Client: The surface my nanobody covers is an aromatic-rich loop, with an adjoining strand and a nearby helix, on a nuclear transport factor 2 family protein from an unclassified Rhodoblastus.

Target, possibly one domain of the protein: MQSDDALHRLGAVDREMIEHRLRTIFERRAEGDIPGMLEYAAEDILYSTRGNWTLYPFVQTVRGKEAVRKILATVDVMYENFGSNIHELVIDGDRAALHRTSHLRNRGTGERIAIDVCDFARFRDGLIVEFAEYPDSAALMR

Starting nanobody: DVQLVESGGGLVQPGGSLRLSCAASESLSNIVVLAWYRQGPGEQRELVAVILLDDFAKYADSVKGRFTISRDNAKNMVYLLMSNLRPEDTAVYYCNRFLQEPWGQGTQVTVSS

The two are predicted to dock like this:
């Protein structure tokens, strides 16, 4: 009983849960389902978008689900999101790193763009407590 | 297409203040990103300040602490309050939806003794 619980905590189930939740979040992003994405976010989540703010106006760090909801909704007014192709996903304990291509359309210009993004996430008790994305800021100018 | 019209520029002495205005042709509740840019003689246009729909504002280092961007949704206006002006703030100032064509005519700010 104790070793089964310890294996559970060390192991494959936590990794499988983290991978499932991350992939689900990006699927929900592509559907425009912001409330569904936030189902897996901690109430005091720290959410960062990194890069050159002079090229991408959403470069900032916010705390809390409501702040994240507002930023994602605001980004959706400017860009239509068609989802991401996840190329690599590395999970080490409670942390994950991703490399993905995000597929967008700038609603103002009509131009479709594909950008590379790297992300880092930290989980606690099945919820994301930290999420940092690093998009190609220059590609987002277009 | 949203039209943004800048006004409020003028001649001011160093240390003085000005408030620039930007009138939007549509409700600001549908305009997520608004920014002020400036272009000095012979220079490239540079971003001065940005404001998002949730009131998050960000500033270039050269103006931080002296400039404040704000919006008034009731009046469909965006403002740039400029304080403690310096000669290097001399430029044509533009209001924009963040690097979106077309650009307005801008408003000239001249800071000189």
């Amino acid at each position: 009983m104790q070793s089964d619980d310890a294996l559970h905590r060390l192991g494959a189930v936590d990794r499988e849960m983290i991978e499932h939740r991350l992939r689900t979040i990006f699927e929900r992003r592509a559907e425009g389902d912001i409330p569904g994405m936030l189902e897996y976010a901690a109430e005091d989540i720290l959410y960062s978008t990194r890069g050159n703010w002079t090229l991408y106006p959403f470069v900032q760090t916010v705390r809390g689900k409501e702040a994240v909801r507002k930023i994602l909704a605001t980004v959706d007014v400017m860009y239509e999101n068609f989802g991401s192709n996840i190329h690599e996903l590395v999970i080490d304990g409670d942390r994950a790193a991703l490399h993905r291509t995000s597929h967008l359309r700038n609603r103002g210009t009509g131009e479709r763009i594909a950008i590379d993004v790297c992300d880092f996430a930290r989980f606690r008790d099945g919820l994301i407590v930290e999420f940092a994305e690093y998009p190609d800021s220059a590609a987002l100018m277009r | 297409d949203v039209q943004l019209v800048e006004s409020g520029g003028g001649l001011v002495q160093p240390g003085g203040s000005l408030r620039l205005s930007c009138a939007a042709s549509e409700s600001l509740s549908n305009i997520v990103v608004l920014a002020w840019y400036r272009q000095g003689p012979g220079e490239q246009r540079e971003l001065v300040a940005v404001i998002l729909l949730d009131d998050f504002a960000k500033y270039a280092d050269s103006v931080k602490g002296r400039f404040t961007i704000s919006r008034d949704n009731a009046k469909n206006m965006v403002y740039l309050l400029m304080s403690n002006l310096r000669p290097e703030d001399t430029a044509v100032y533009y209001c924009n939806r963040f690097l979106q064509e077309p650009w307005g005519q801008g408003t000239q700010v001249t800071v000189s003794s």

Consultant: Every structure and binding effect here is computed, a judgment of a predicted interface rather than a measurement. Numbering runs sequentially along each chain, with no antibody scheme, and all substitutions are in the binder.

Client: Does F98Y/L99Y make it bind better?

Consultant: No, predicted binding is worse. In CDR3, Phe98 rests against the target loop from Thr54 to Pro57, and Leu99 against target Met141. With two tyrosines, no reliable pose emerges, so contacts cannot apportion the blame.

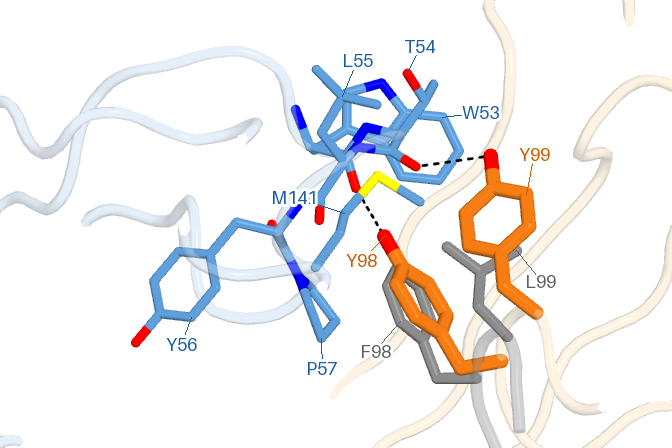
F98Y/L99Y near target Thr54 to Pro57 and Met141, with old side chains gray, new ones orange and target residues blue. Dashes in these pictures mark polar contacts in a single prediction; the text goes by what most predictions agree on, which may be fewer bonds.

Client: Back on the starting design, is V33T/F98R a gain, a loss or neutral?

Consultant: A large predicted loss. Val33 in CDR1 and Phe98 both lie against target Pro57. Polar and charged replacements may suit that nonpolar ring poorly, but the variant's placement is uncertain.

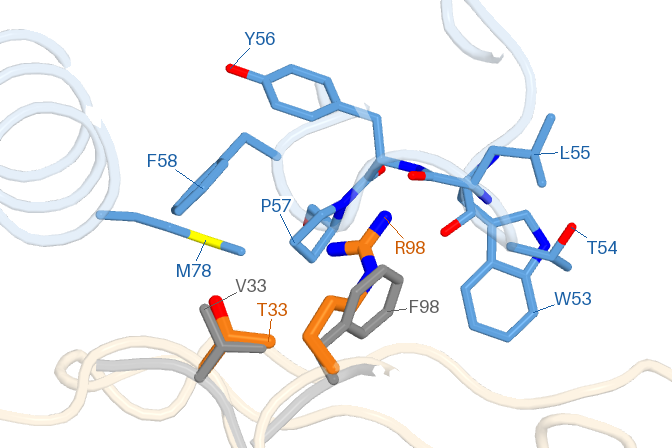
V33T/F98R laid onto the earlier pose, near target Trp53 to Phe58 and Met78.

Client: Does F98Y alone tighten or loosen the modelled complex?

Consultant: It loosens it greatly. Tyrosine adds only a hydroxyl to the ring lying on the target loop. Without a dependable pose, why that matters in this design is unclear.

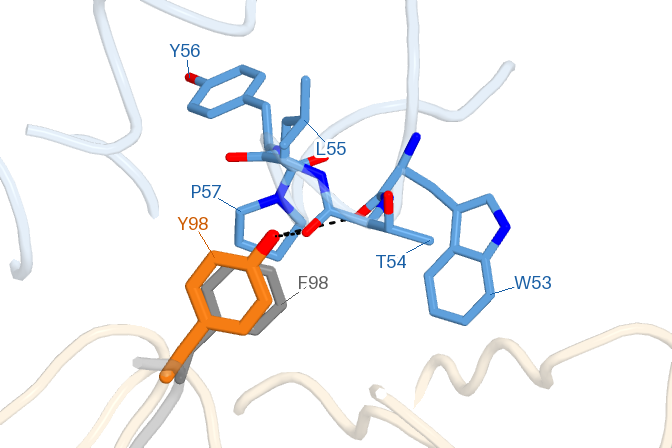
F98Y beside target Trp53 to Pro57.

Client: Does L52W/F98Y improve binding?

Consultant: No, predicted binding is far worse, with no settled pose. Leu52 in CDR2 sits against target Phe58. Tryptophan might crowd it, but F98Y is already costly alone.

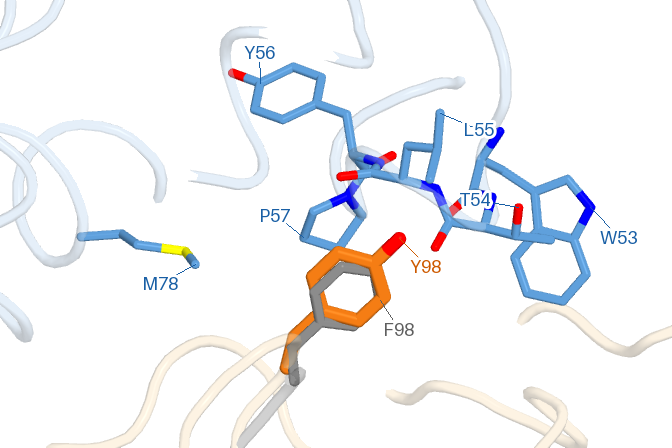
F98Y from the L52W/F98Y variant, laid onto the earlier pose near target Trp53 to Pro57 and Met78.

Client: What does V32I/L52Y do to the strength of the complex?

Consultant: It weakens it sharply in the prediction. Val32 in CDR1 touches target Phe58 and Val77, and Leu52 shares Phe58. Enlarging both may overfill that area, though the resulting arrangement is too uncertain to tell.

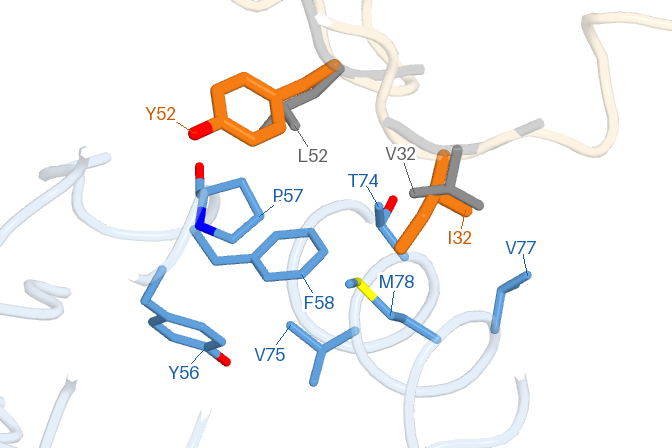
V32I/L52Y laid onto the earlier pose, near target Pro57, Phe58, Val77 and Met78.

Client: Does D54N/K58N bind any better?

Consultant: Yes, predicted binding goes up, making this the best design so far. In CDR2, Asp54 grazes target Lys70 and Ile71, whereas Asn54 grazes Ile71 and Thr74. Asn58 keeps Lys58's packing on target Trp53 but drops its hydrogen bond to the Val59 backbone. Shedding two charges beside a largely nonpolar surface may help, but neither substitution can be credited separately.

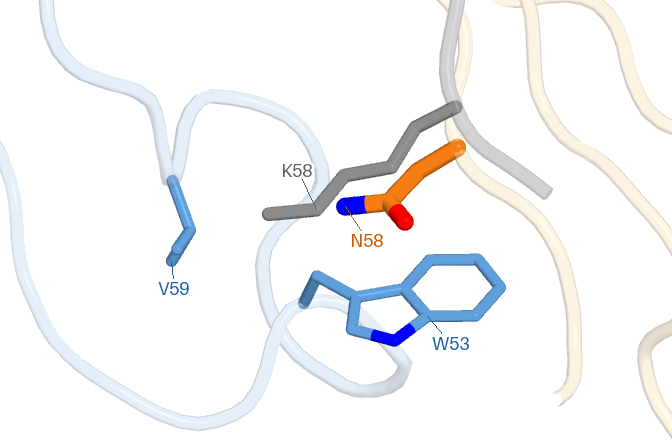
K58N beside target Trp53 and Val59.

Client: Building on that, how would you label V32Y/Y59M?

Consultant: As a predicted loss. Val32 nestles against target Phe58, Val77 and Met78; tyrosine keeps only Val77 and adds Thr74. Binder position 59 just brushes target Trp53 either way. Binder Val33 gains packing on target Phe58, and Asn54 a hydrogen bond to target Gln60, apparently without compensating.

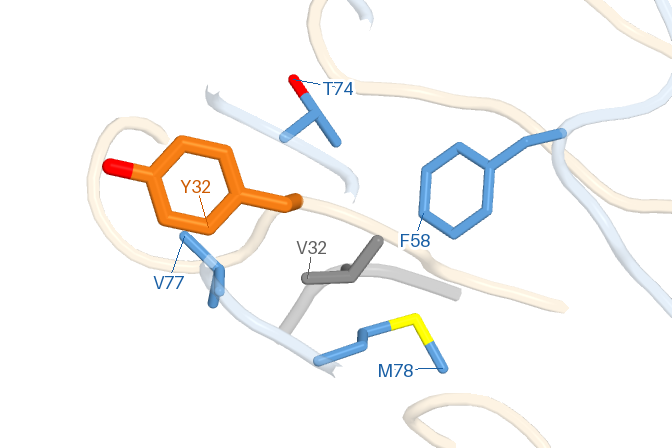
V32Y among target Phe58, Thr74, Val77 and Met78.

Client: Is the modelled complex tighter or looser with F56V/F98T?

Consultant: Much looser. In CDR2, Val56 still touches target Gln60, as Phe56 does. Thr98, however, makes no lasting contact where Phe98 covers target Leu55 and Pro57. That lost coverage is a plausible cause, though the two substitutions are not separated.

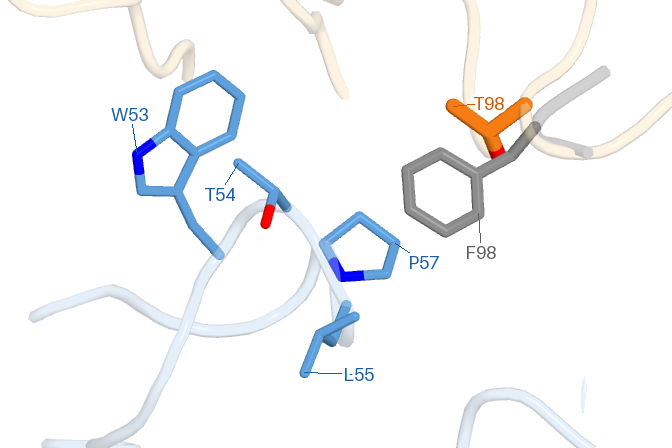
F98T beside target Trp53, Thr54, Leu55 and Pro57.

Client: Is F98V an improvement?

Consultant: No, it makes predicted binding far worse, and no trustworthy pose remains. Valine is nonpolar too, so covering target Leu55 and Pro57 probably takes the reach and flat face of a ring.

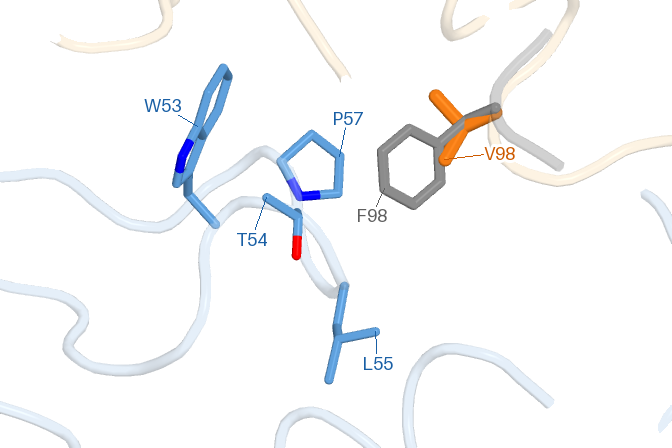
F98V beside target Trp53, Thr54, Leu55 and Pro57.

Client: How does N30Q affect the complex's strength?

Consultant: Nothing notable is predicted, and Asn30 stays. This CDR1 residue only skims target Val77, and glutamine makes no consistent contact, so there seems little to lose.

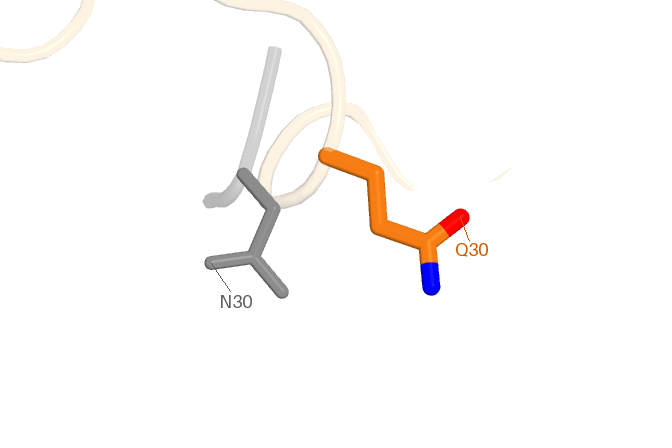
N30Q, with no target residue close enough to be drawn.

Client: Does V32I by itself give better binding?

Consultant: No, it is predicted to bind far worse. Isoleucine keeps valine's contacts with target Phe58 and Val77 but loses Met78. One extra carbon apparently spoils a snug fit.

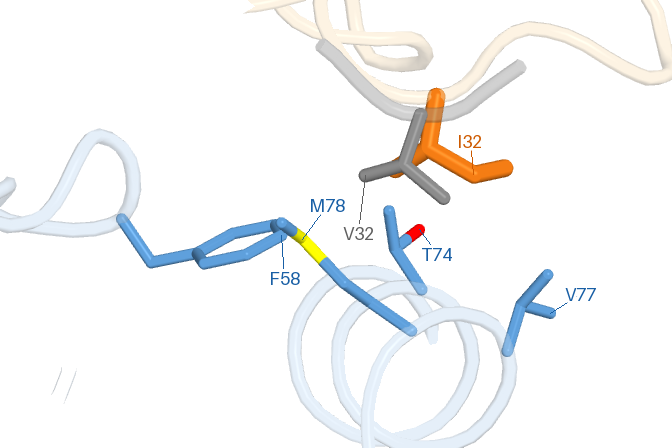
V32I among target Phe58, Thr74, Val77 and Met78.

Client: Gain, loss or neutral for F98Y, now with D54N/K58N in place?

Consultant: Neutral in the prediction, so Phe98 stays. Tyrosine keeps the packing on target Pro57 and trades Leu55 for a hydrogen bond to the Thr54 backbone, perhaps an even exchange. The same substitution is very costly in the starting design, so its effect depends on the rest of the binder.

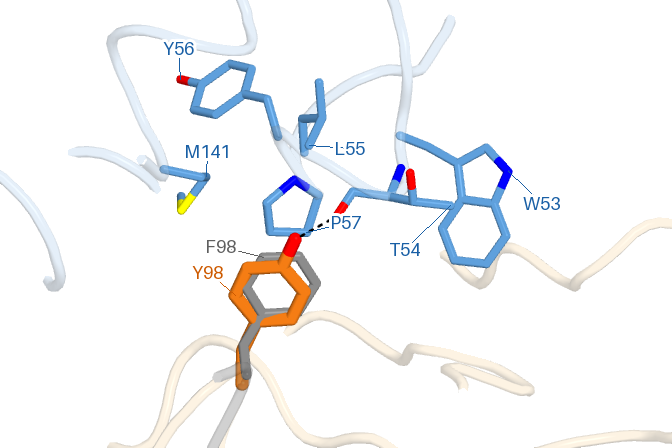
F98Y near target Trp53 to Pro57 and Met141.

Client: Does V32I/Y59H tighten the modelled complex?

Consultant: It loosens it markedly, leaving the pose unresolved. Binder Tyr59 hardly reaches target Trp53, and disturbing Val32's fit with isoleucine is damaging alone, so histidine's role is unknown.

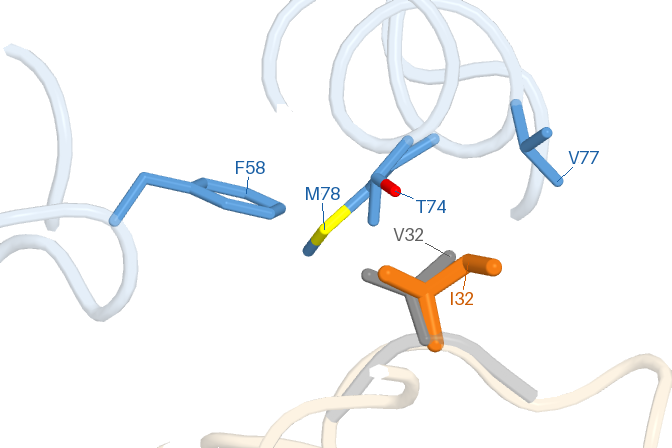
V32I from the V32I/Y59H variant, near target Phe58, Thr74, Val77 and Met78.

Client: Does V32M/F56Q improve things?

Consultant: No, predicted binding falls steeply. The variant lengthens the side chain facing target Phe58, Val77 and Met78 and removes the ring on target Gln60. Either could matter, and there is no credible pose to decide from.

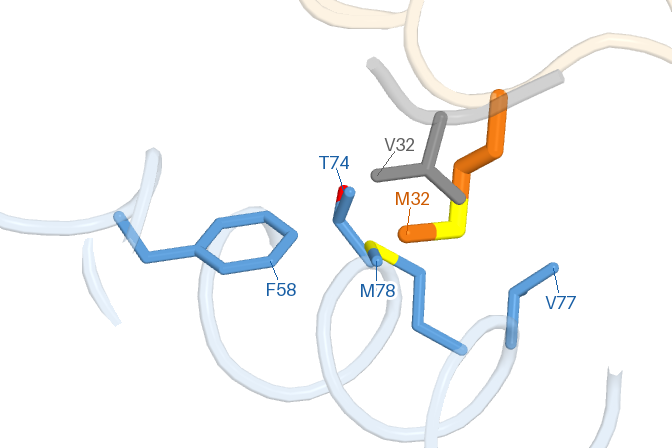
V32M from the V32M/F56Q variant, near target Phe58, Thr74, Val77 and Met78.

Client: What does L53K do to the complex?

Consultant: It strengthens it in the prediction and becomes the best design so far. In CDR2, Leu53 scarcely meets target Thr74, while Lys53 packs against Val77, presumably through its hydrocarbon stem. The interface also shifts: binder Val32 leaves target Phe58 for Arg107 and Gly108, and Leu52 gains target Val77. Binder Val33 and Val50 let go of target Pro57 and Trp53, respectively. The benefit may come from this reseating as much as from lysine's own contact.

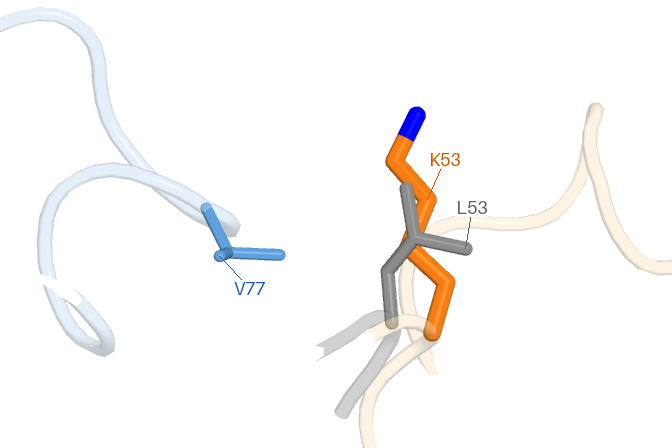
L53K beside target Val77, with the old binder laid onto the new pose.

Client: Does adding L99H make it bind better?

Consultant: Yes, predicted binding rises, and this is now the best design so far. Leu99 only lightly touches target Thr54 and Leu55, whereas histidine hydrogen-bonds to the Thr54 backbone. That probably adds an anchor at little cost in packing.

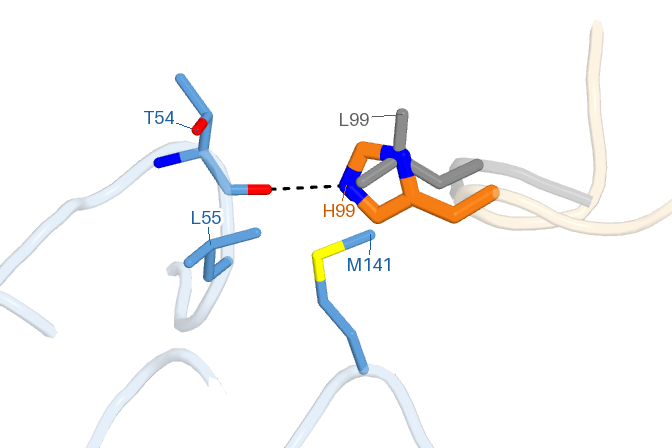
L99H near target Thr54, Leu55 and Met141.

Client: How would you label V32M on that design?

Consultant: A large predicted loss. Methionine keeps valine's contacts with target Val77 and Arg107 but loses Gly108. Binder Leu52 and Phe98 lose target Val77 and Met78, respectively, despite new contacts at binder Val33, Val50 and Phe56. The longer chain seems to push the binder out of position.

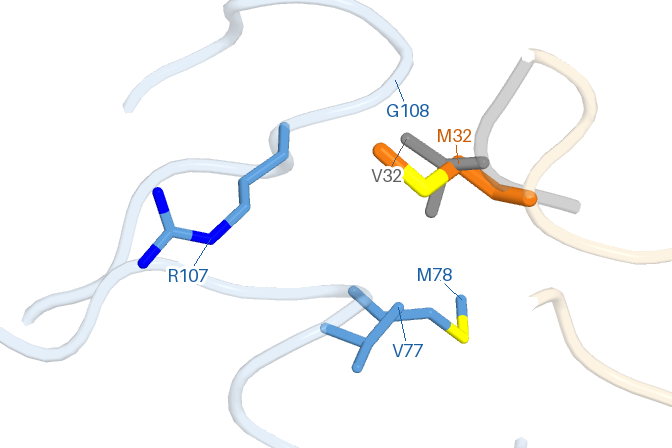
V32M among target Val77, Met78, Arg107 and Gly108.

Client: Does N54I tighten or loosen the modelled complex?

Consultant: It loosens it considerably. In the best design so far, Asn54 hydrogen-bonds to target Thr74 and packs against Val77. Isoleucine lies against target Lys70, Ile71 and Thr74, but its side chain cannot make that bond. Binder Val32 slips from target Arg107 and Gly108 back to Phe58, and Leu52 loses target Val77, suggesting that the amide helps hold the shifted pose.

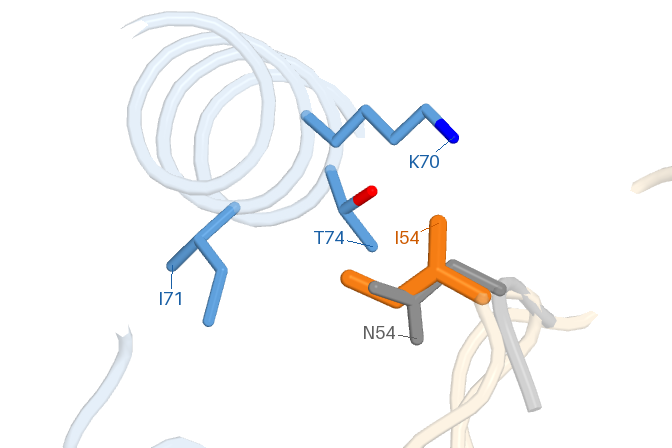
N54I near target Lys70, Ile71 and Thr74, with the old binder laid onto the new pose.

Client: Which design is best overall?

Consultant: The one carrying L53K/D54N/K58N/L99H. Its predicted binding is far better than the starting design's, and its interface is confidently modelled.

Final nanobody: DVQLVESGGGLVQPGGSLRLSCAASESLSNIVVLAWYRQGPGEQRELVAVILKNDFANYADSVKGRFTISRDNAKNMVYLLMSNLRPEDTAVYYCNRFHQEPWGQGTQVTVSS

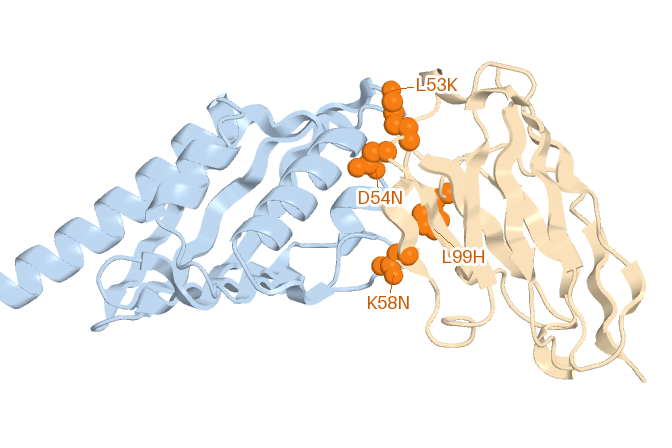
The whole final complex, with the target pale blue, the binder pale orange and side chains that differ from the start as orange spheres.

Client: So what does this target want from a binder?

Consultant: The predictions favor close nonpolar packing with a few well-placed hydrogen bonds. Along the target loop, they favor an aromatic ring at binder position 98, covering Leu55 and Pro57 and reaching helix residue Met78, with His99 bonding to the Thr54 backbone. Binder Leu47, Asn58 and Ala60 gather around target Trp53, and Asn58 also bonds to the Pro57 backbone.

Toward the target helix, they favor compact Val32 against Val77, Arg107 and Gly108, lysine over leucine at binder position 53, and the Asn54 amide bonding to Thr74. Binder Leu52 and Phe56 cover target Phe58 and parts of that helix, though their replacements appear only in paired substitutions.

The predictions disfavor larger side chains at binder position 32, losing the ring at 98, and trading the amide at 54 for isoleucine. Tyrosine at 98 is neutral at best, and new contacts elsewhere are no assurance of stronger predicted binding.